Interviewer: The target is an L,D-TPase catalytic domain-containing protein from Spirochaetia: MQDSVDFPVGQNNRLLTENREAYDRRDLKALAKALLSETQLYGIVIWKSRHKLAVFDQRGVELLSFDAGIGGDSEGGQKPKQYEYDGRTPEGIYRIFRFYTLDALKESESYKELAKLNGFYLTAKLGYSLYGKPGKDAGKNVFGPRFYGIDYPAASDIWRYRQALKAGDVPEDKKRKLPMRIGSGIAIHGTNDPASVGKTFGSGCIRLLNEDIIKLDPFMNPGMPVIIFP

The starting nanobody, numbered sequentially like the target: QVQLVESGGGLVQAGGSLRLSCAASGSILDILLMGWYRQAPGKQRELVATISFGGSTLYADSVKGRFTISRDNAKNTVYLQMNSLKPEDTAVYYCRHGIFLRRRWTSYWGQGTQVTVSS

In silico complex, binder last:
């Protein structure tokens, strides 16, 4: 599912490179000035180490803040996403390009796509496997009532992945006998497992409580920047 | 492809009322978010109000209690009822429809309608 998405949305996203110094300083005020505009009034900031997601405005002021579930792996969990099934949440500056919601007509594409995703079943023992490591029964309604797709991989992710390939640092996909792909399909979404919110576990997507993700609706706009800090 | 048609702007005395409307052309099932923004001379464009498909609303503090956003999903139309208008409400008002089409989520903007509130 996520593996079938091409790179067309994120290939030309150079926002991290263009804003590297402000990003490295975690300067939300400077990033708001660079990324927001008269037609893009709000952004999302995610603090992986704090397990928080917030909406910010043109002054860089956080308006809303929620606990967030963040991806990690068995080897430390806090590194940026590098390849498919590494269980890690990306770091950088992204844009929202996809919005699926159950608050729509049942005949609509948005409703049908989220209903399809929420009907997907995975067998699991320990965690969710859809975006990362297998081992947990995902059940129904894994994504909750909202799904906001971000444009991972961005240009900086692709460059880093290519360097890792050259260095032999990307593990083999045992079925394909080729290096693991870079991955795709990263989103902010709800959950059927509220206990996972505010924690690190093996999926690269960002999870919110269902009642919290609904509160994002009025702020959302296509192309909205999403800043993901370590 | 998608066009937004705004109407209802004009000149009004302070304390008066106007109703703005904005309709999307064609049969579009996936208009998920609608809203109104405004831009006064010499100022940045600002949010006025938004409404989700299910009717959840957000208002700028400066218009709460005076403005009401609503939508008619069958007509793909968003409305802004503006009551108790003040000279500081003078601006070009822009509508926005967030439309999901062919697996892409895109904002479409109207061309703007002038609202002028005389003292």
């Amino acid at each position: 599912m996520q593996d079938s998405v091409d790179f067309p949305v994120g290939q030309n996203n150079r926002l991290l490179t263009e804003n590297r110094e402000a990003y490295d300083r975690r300067d939300l005020k400077a990033l708001a000035k660079a990324l927001l505009s008269e037609t893009q009034l709000y952004g999302i900031v995610i603090w992986k180490s704090r397990h928080k997601l917030a909406v910010f405005d043109q002054r860089g002021v956080e308006l809303l803040s929620f606990d967030a579930g963040i991806g990690g792996d068995s080897e430390g969990g806090q590194k940026p996403k590098q390849y498919e099934y590494d269980g890690r949440t990306p770091e950088g500056i992204y844009r929202i390009f996809r919005f699926y919601t159950l608050d729509a007509l049942k005949e609509s594409e948005s409703y049908k796509e989220l209903a399809k995703l929420n009907g997907f079943y995975l067998t699991a023992k320990l965690g969710y496997s859809l975006y990362g490591k297998p081992g947990k029964d995902a059940g129904k309604n894994v994504f909750g009532p909202r799904f906001y797709g971000i444009d991972y991989p961005a240009a900086s992710d692709i460059w880093r992945y290519r360097q890792a390939l050259k260095a032999g640092d990307v593990p083999e996909d045992k079925k394909r006998k080729l290096p693991m792909r870079i991955g795709s399909g990263i989103a902010i979404h709800g959950t059927n497992d509220p206990a996972s919110v505010g924690k690190t576990f093996g999926s690269g997507c960002i999870r919110l409580l269902n009642e919290d993700i609904i509160k994002l609706d009025p702020f959302m706009n296509p192309g909205m920047p999403v800043i993901i800090f370590p | 492809q998608v066009q937004l048609v705004e109407s209802g702007g004009g000149l009004v005395q302070a304390g008066g009322s106007l109703r703005l409307s904005c309709a999307a052309s064609g049969s579009i099932l996936d208009i998920l978010l609608m809203g109104w923004y405004r831009q006064a001379p010499g100022k940045q464009r600002e949010l006025v109000a938004t409404i989700s498909f299910g009717g959840s609303t957000l208002y700028a503090d400066s218009v709460k209690g005076r403005f009401t956003i609503s939508r008619d999903n069958a007509k793909n139309t968003v409305y802004l009822q503006m009551n108790s208008l003040k000279p500081e409400d003078t601006a070009v008002y822009y509508c926005r429809h967030g439309i999901f089409l062919r697996r892409r989520w895109t904002s479409y903007w109207g061309q703007g309608t002038q609202v002028t509130v005389s003292s």

Designer: All structures and binding outcomes here are computed, not measured.

Interviewer: Could G98N, in CDR3, cost the binder some of its grip on the target?

Designer: No, the predicted grip tightens. Glycine makes no lasting contact, whereas asparagine hydrogen bonds to the target's N221 and M220 backbone and rests against P222. Binder G54 loses a backbone hydrogen bond to target D103, but giving an idle position an amide that reaches polar partners probably outweighs that. G98N is carried forward.

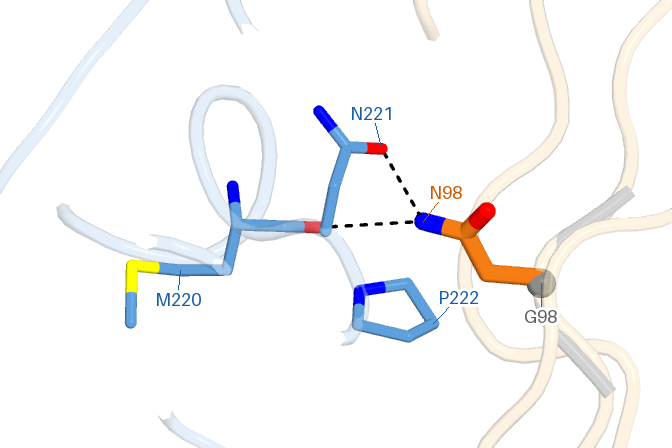
G98N beside target M220, N221 and P222, with the old side chain in gray, the new one in orange and target residues in blue. Only one of the repeated predictions is pictured each time, with dashes for its possible hydrogen bonds; the discussion ignores those that don't recur across predictions.

Interviewer: Give a verdict on F100Q, also in CDR3: tighter, looser, or the same binding?

Designer: Tighter, the prediction says. Phenylalanine lies against the target's Y100, E109 and S110, while glutamine keeps only E109. A polar side chain may suit that acidic neighbour better, though the contacts alone don't explain the gain. The best design so far now carries G98N and F100Q.

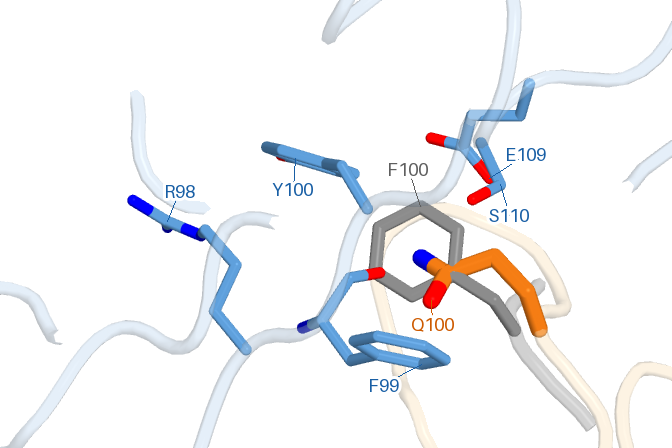
F100Q with target R98, F99, Y100, E109 and S110.

Interviewer: How would you characterise the impact of L32W, in CDR1, on the bound state?

Designer: It is predicted to be destabilised. Tryptophan keeps leucine's contacts with target F99 and T101 and reaches D103 and D217 too, while binder L47 leaves target Y42. A bulky ring may sit poorly between those aspartates, so touching more of the target need not help.

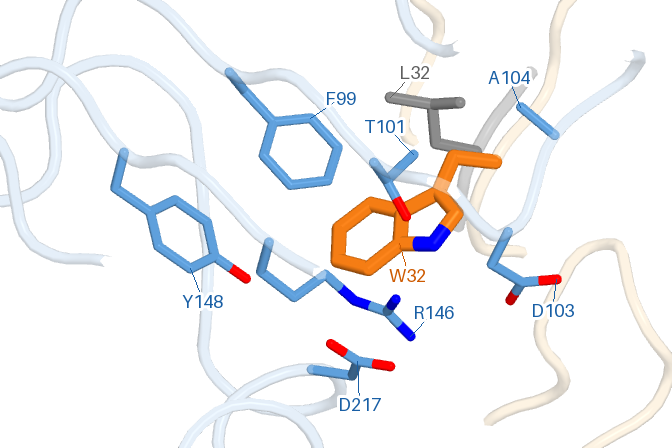
L32W among target residues including F99, T101, D103 and D217.

Interviewer: Could L29T, in the same loop, weaken the hold?

Designer: No, the modelled hold stays about as before. Leucine only grazes target L105 in this design, and threonine makes no lasting contact, so there seems little to lose or gain. Leucine stays.

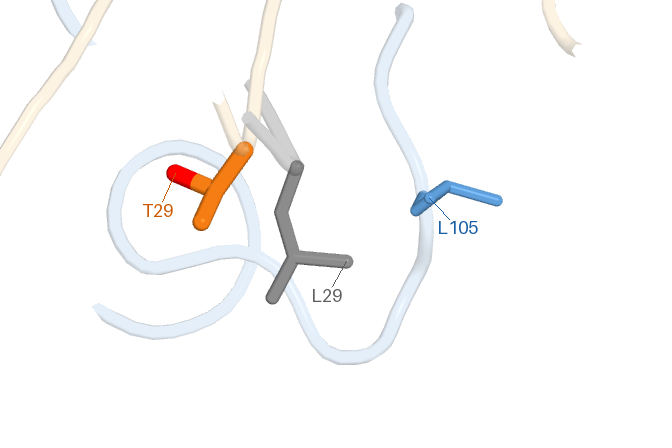
L29T near target L105.

Interviewer: What is the verdict on L32V?

Designer: Much looser, by the prediction. Valine touches target F99 and T101 just as leucine does, but binder L33 leaves target P218 and binder N98 loses its hydrogen bond to the M220 backbone. Branching close to the backbone may alter how CDR1 sits and disturb those neighbours.

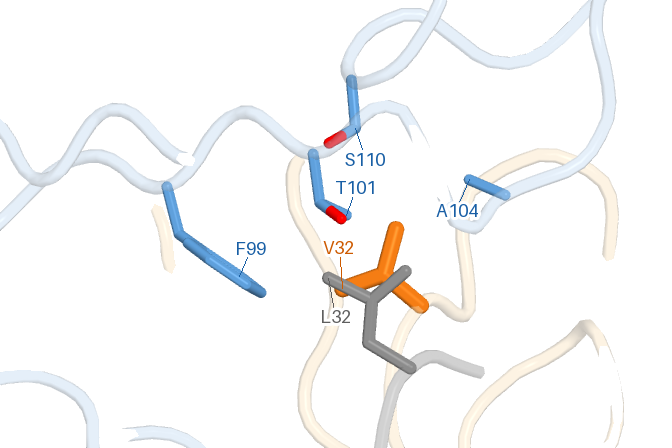
L32V with target F99, T101, A104 and S110.

Interviewer: How do R103G and R104V together affect the bound state?

Designer: They destabilise it in the model. In CDR3, R103 forms salt bridges with the target's E109 and E113. Glycine keeps the backbone hydrogen bond to E109 and adds one to target R98, but cannot pair charges. R104 has no steady partner, and valine just brushes target F97. The lost salt bridges are a plausible cause, though the mutations aren't separated.

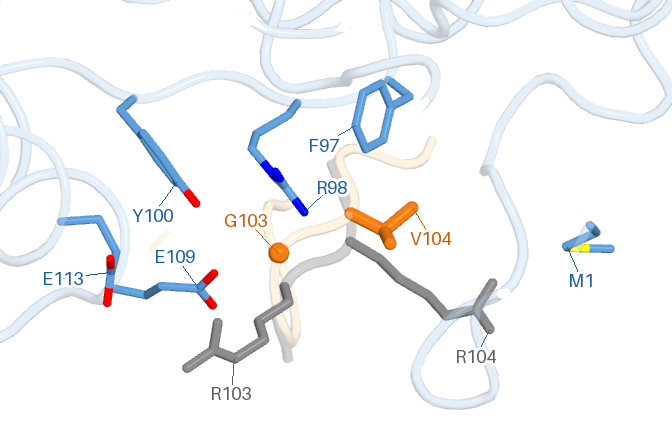
R103G and R104V with target residues including F97, R98, E109 and E113.

Interviewer: Could F53N with R96K cost the binder some grip?

Designer: Yes, the predicted grip loosens. In CDR2, F53 lies against the target's D103, A104 and L105, which the smaller asparagine hardly reaches. In CDR3, lysine preserves arginine's hydrogen bond to target N221. That points toward the lost ring, without clearing the lysine.

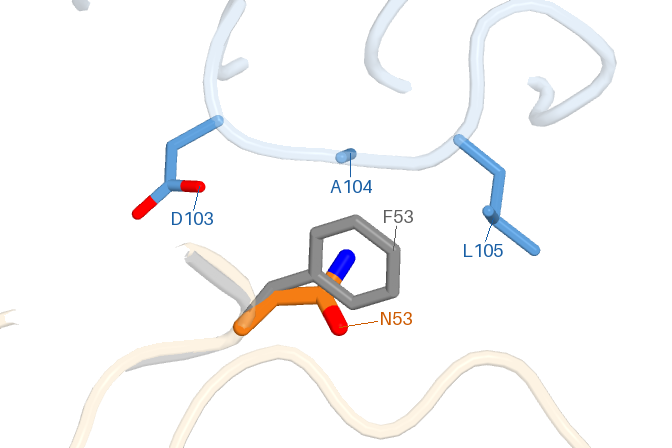
F53N beside target D103, A104 and L105.

Interviewer: Tighter, looser or the same for N98Y with R102Y, both in CDR3?

Designer: Looser, as computed. Tyrosine at 98 rests on target P222 but gives up the hydrogen bond to the M220 backbone. Tyrosine at 102 retains arginine's backbone bond to target E109. The binder also shifts, and its framework residues Y37, Q44 and R45 lose target contacts. Either mutation could be responsible.

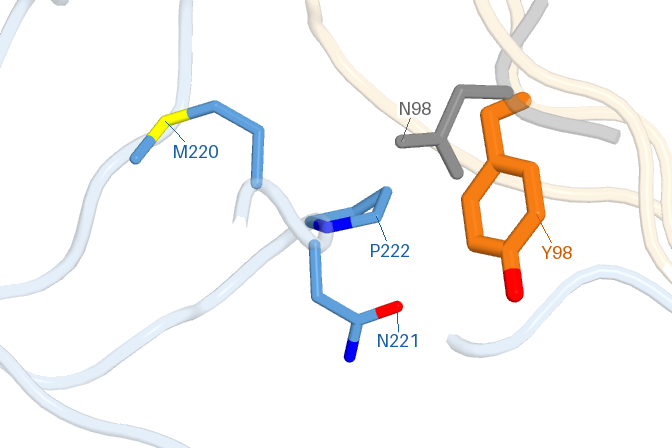
N98Y with target M220, N221 and P222.

Interviewer: What does N98D alone do to the bound state?

Designer: The modelled complex is less stable. Aspartate touches target P222 but, like tyrosine, lacks the bond to the M220 backbone. It is nearly asparagine's shape, yet cannot donate a hydrogen bond to a backbone carbonyl. I infer that this position benefits from a donor of the right length.

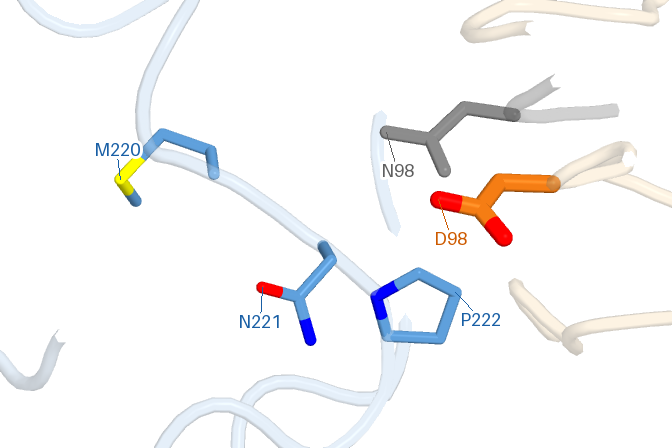
N98D with target M220, N221 and P222.

Interviewer: Could L58N and Q100N together loosen the grip?

Designer: Yes, they are predicted to. In CDR2, L58 sits against target P218. Asparagine touches both P218 and F219, but is a polar partner for nonpolar rings. At binder position 100, the shorter amide trades contact with target E109 for a hydrogen bond to the F99 backbone. I can't divide the loss between them.

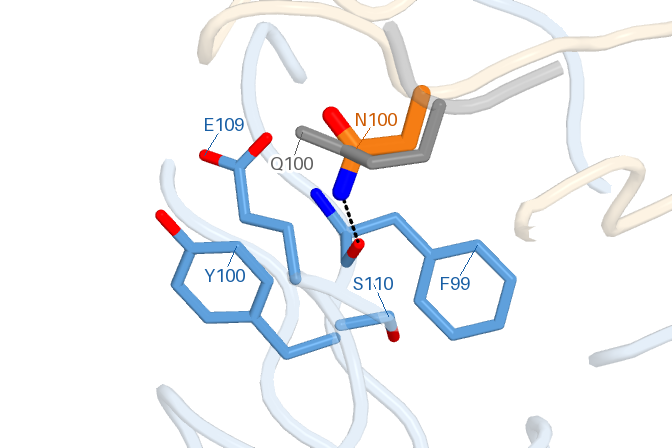
Q100N with target F99, Y100, E109 and S110.

Interviewer: Your verdict on S107H, in CDR3?

Designer: Looser, according to the model. Serine hydrogen bonds to target N221 and touches P222. Histidine touches both but loses the bond, and binder L47 comes away from target Y42. A small hydroxyl seems to fit where a ring cannot make the same bond.

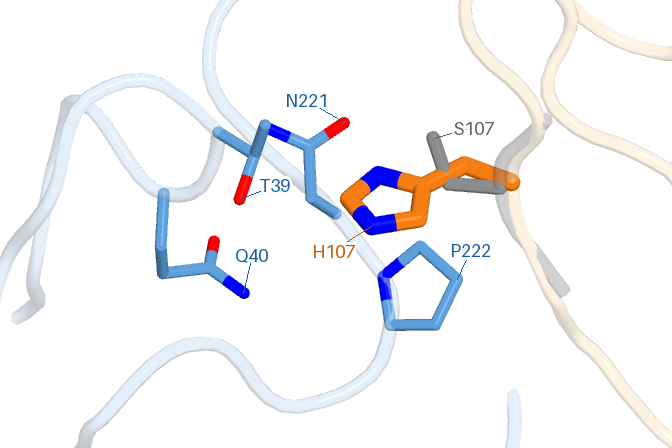
S107H with target T39, Q40, N221 and P222.

Interviewer: How would you characterise the effect of Q100H?

Designer: The predicted bound state is essentially unaltered. Histidine gives up glutamine's contact with target E109, but hydrogen bonds to the F99 backbone and touches S110. The exchange looks even, suggesting that more than one polar side chain works here. Glutamine stays.

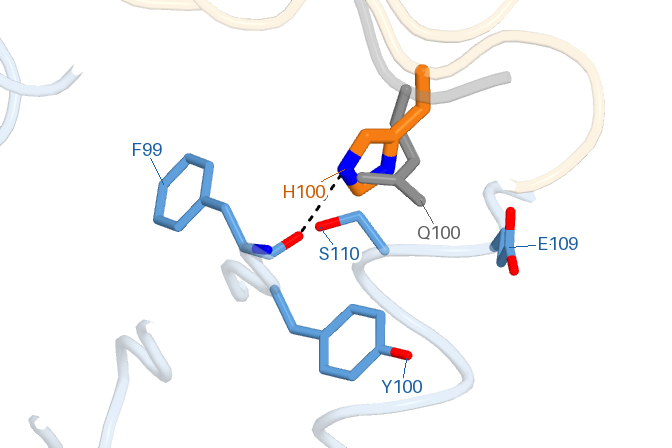
Q100H with target F99, Y100, E109 and S110.

Interviewer: Could L32N with L33N, in CDR1, cost some of the grip?

Designer: No, the computed grip tightens. N32 keeps leucine's contact with target F99 and lets go of T101. Where L33 leans on target P218, N33 hydrogen bonds to the backbone of D217 and M220. Binder D30 also gains a hydrogen bond to target S110, and L29 settles against E107 and S108, although some framework contacts go. Satisfying the target's backbone is an appealing explanation, but neither mutation is tested alone. Both join the best design so far.

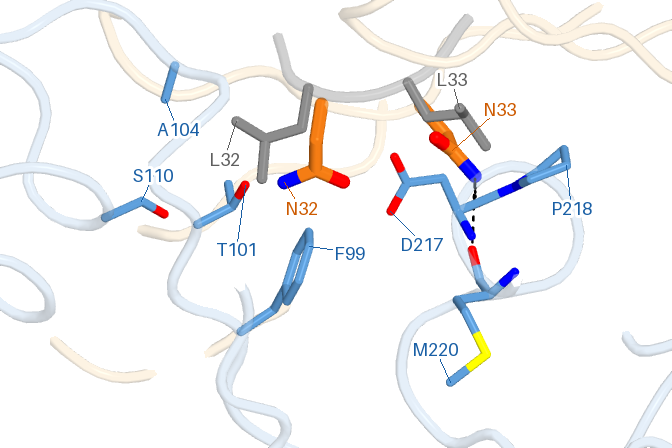
L32N and L33N with target residues including F99, T101, D217, P218 and M220.

Interviewer: On that design, is R102Y by itself tighter, looser or the same?

Designer: Looser, in the prediction. Both residues bond to target E109 through their backbone, so the contacts don't account for it. Arginine's positive charge may be useful near that glutamate even without a salt bridge.

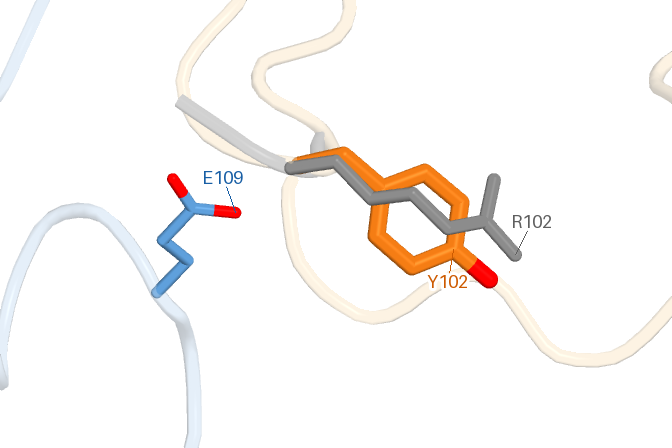
R102Y beside target E109.

Interviewer: What is the impact of T106L, in CDR3, on the bound state?

Designer: It is predicted to destabilise it. Threonine and leucine both merely skim target P222, so the effect is probably indirect. Binder N33 loses its bond to the target's M220 backbone, and binder R103 loses its backbone bond to target R98. R103 gains a salt bridge with target E113 but also nears the like-charged K116. Threonine may help hold the loop's shape.

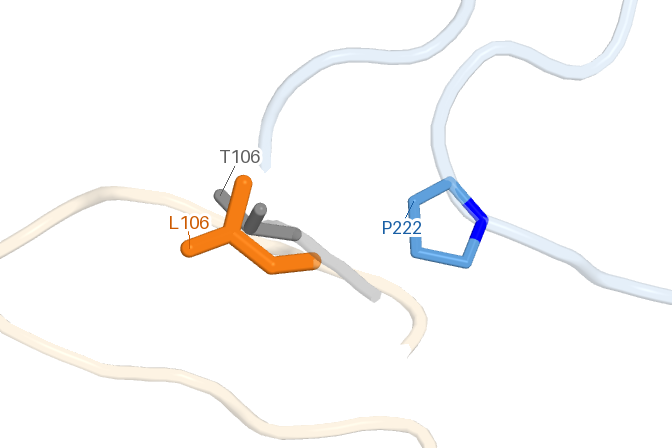
T106L near target P222.

Interviewer: Could T50I with R96P weaken the binder's hold?

Designer: Yes, the predicted hold is far weaker, and the model cannot place the binder with any confidence. Beforehand, T50 in CDR2 only grazes target P218, while R96 hydrogen bonds to the target's T39 backbone and lies against N221. Proline cannot donate that bond and may distort the strand leading into CDR3. That is conjecture without a reliable structure, and isoleucine may contribute.

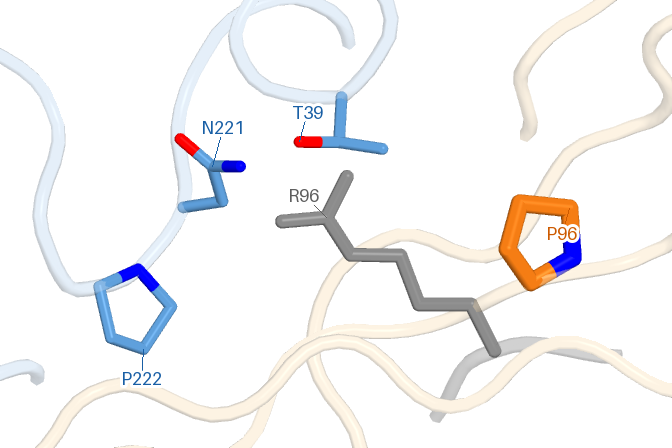
R96P with target T39, N221 and P222.

Interviewer: And the verdict on D30N, in CDR1?

Designer: Far looser, as modelled. Aspartate touches target S108 and hydrogen bonds to both the backbone and side chain of S110. Asparagine keeps only the S108 contact. Binder L29 also leaves target E107 and S108, and N33 loses its bond to M220. The carboxylate probably anchors CDR1 by accepting hydrogen bonds more strongly than an amide can.

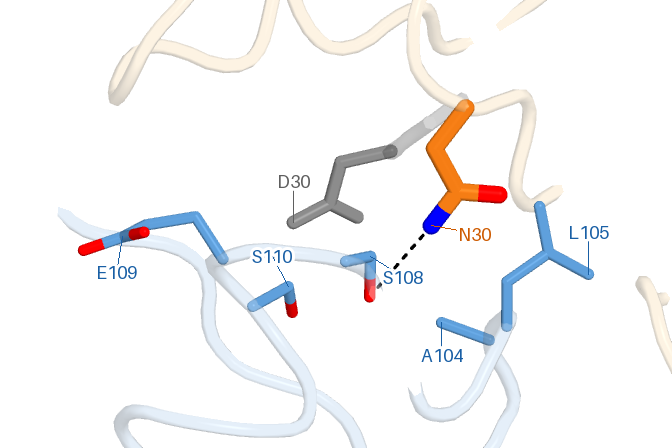
D30N with target residues including S108, E109 and S110.

Interviewer: Which design is best overall?

Designer: The one carrying L32N, L33N, G98N and F100Q, which is predicted to bind far better than the start, with a confidently modelled interface: QVQLVESGGGLVQAGGSLRLSCAASGSILDINNMGWYRQAPGKQRELVATISFGGSTLYADSVKGRFTISRDNAKNTVYLQMNSLKPEDTAVYYCRHNIQLRRRWTSYWGQGTQVTVSS

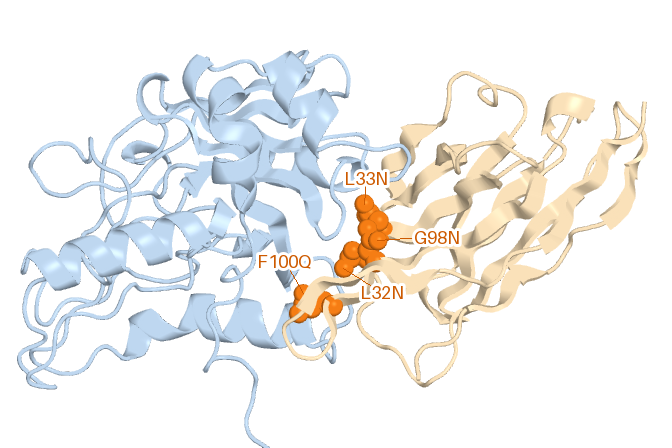
The whole final complex, with the target in pale blue, the binder in pale orange and side chains that differ from the start as orange spheres.

Interviewer: So what does this target want from a binder?

Designer: The predictions favor well-placed polar side chains around an aromatic centre. That centre is binder W105, never mutated here, which lies across the target's I96, R98, F99, Y148 and M220 to P222, and pairs its backbone with F97. Along the target's D217 to P222, they favor compact hydrogen bonding residues in the binder: asparagine at 98, asparagine at 33 together with N32, and serine over histidine at 107.

Near the target's S108 to E113, they favor binder aspartate at 30, glutamine or histidine at 100, and arginine at 102. Binder F53, L58, R96 and R103 look worth keeping too, though each is changed only alongside another mutation.

They disfavor tryptophan or valine at binder position 32, leucine at 106, and the T50I and R96P pair. They also warn against treating aspartate and asparagine as interchangeable: position 30 prefers the charged acceptor, and position 98 the amide that can donate.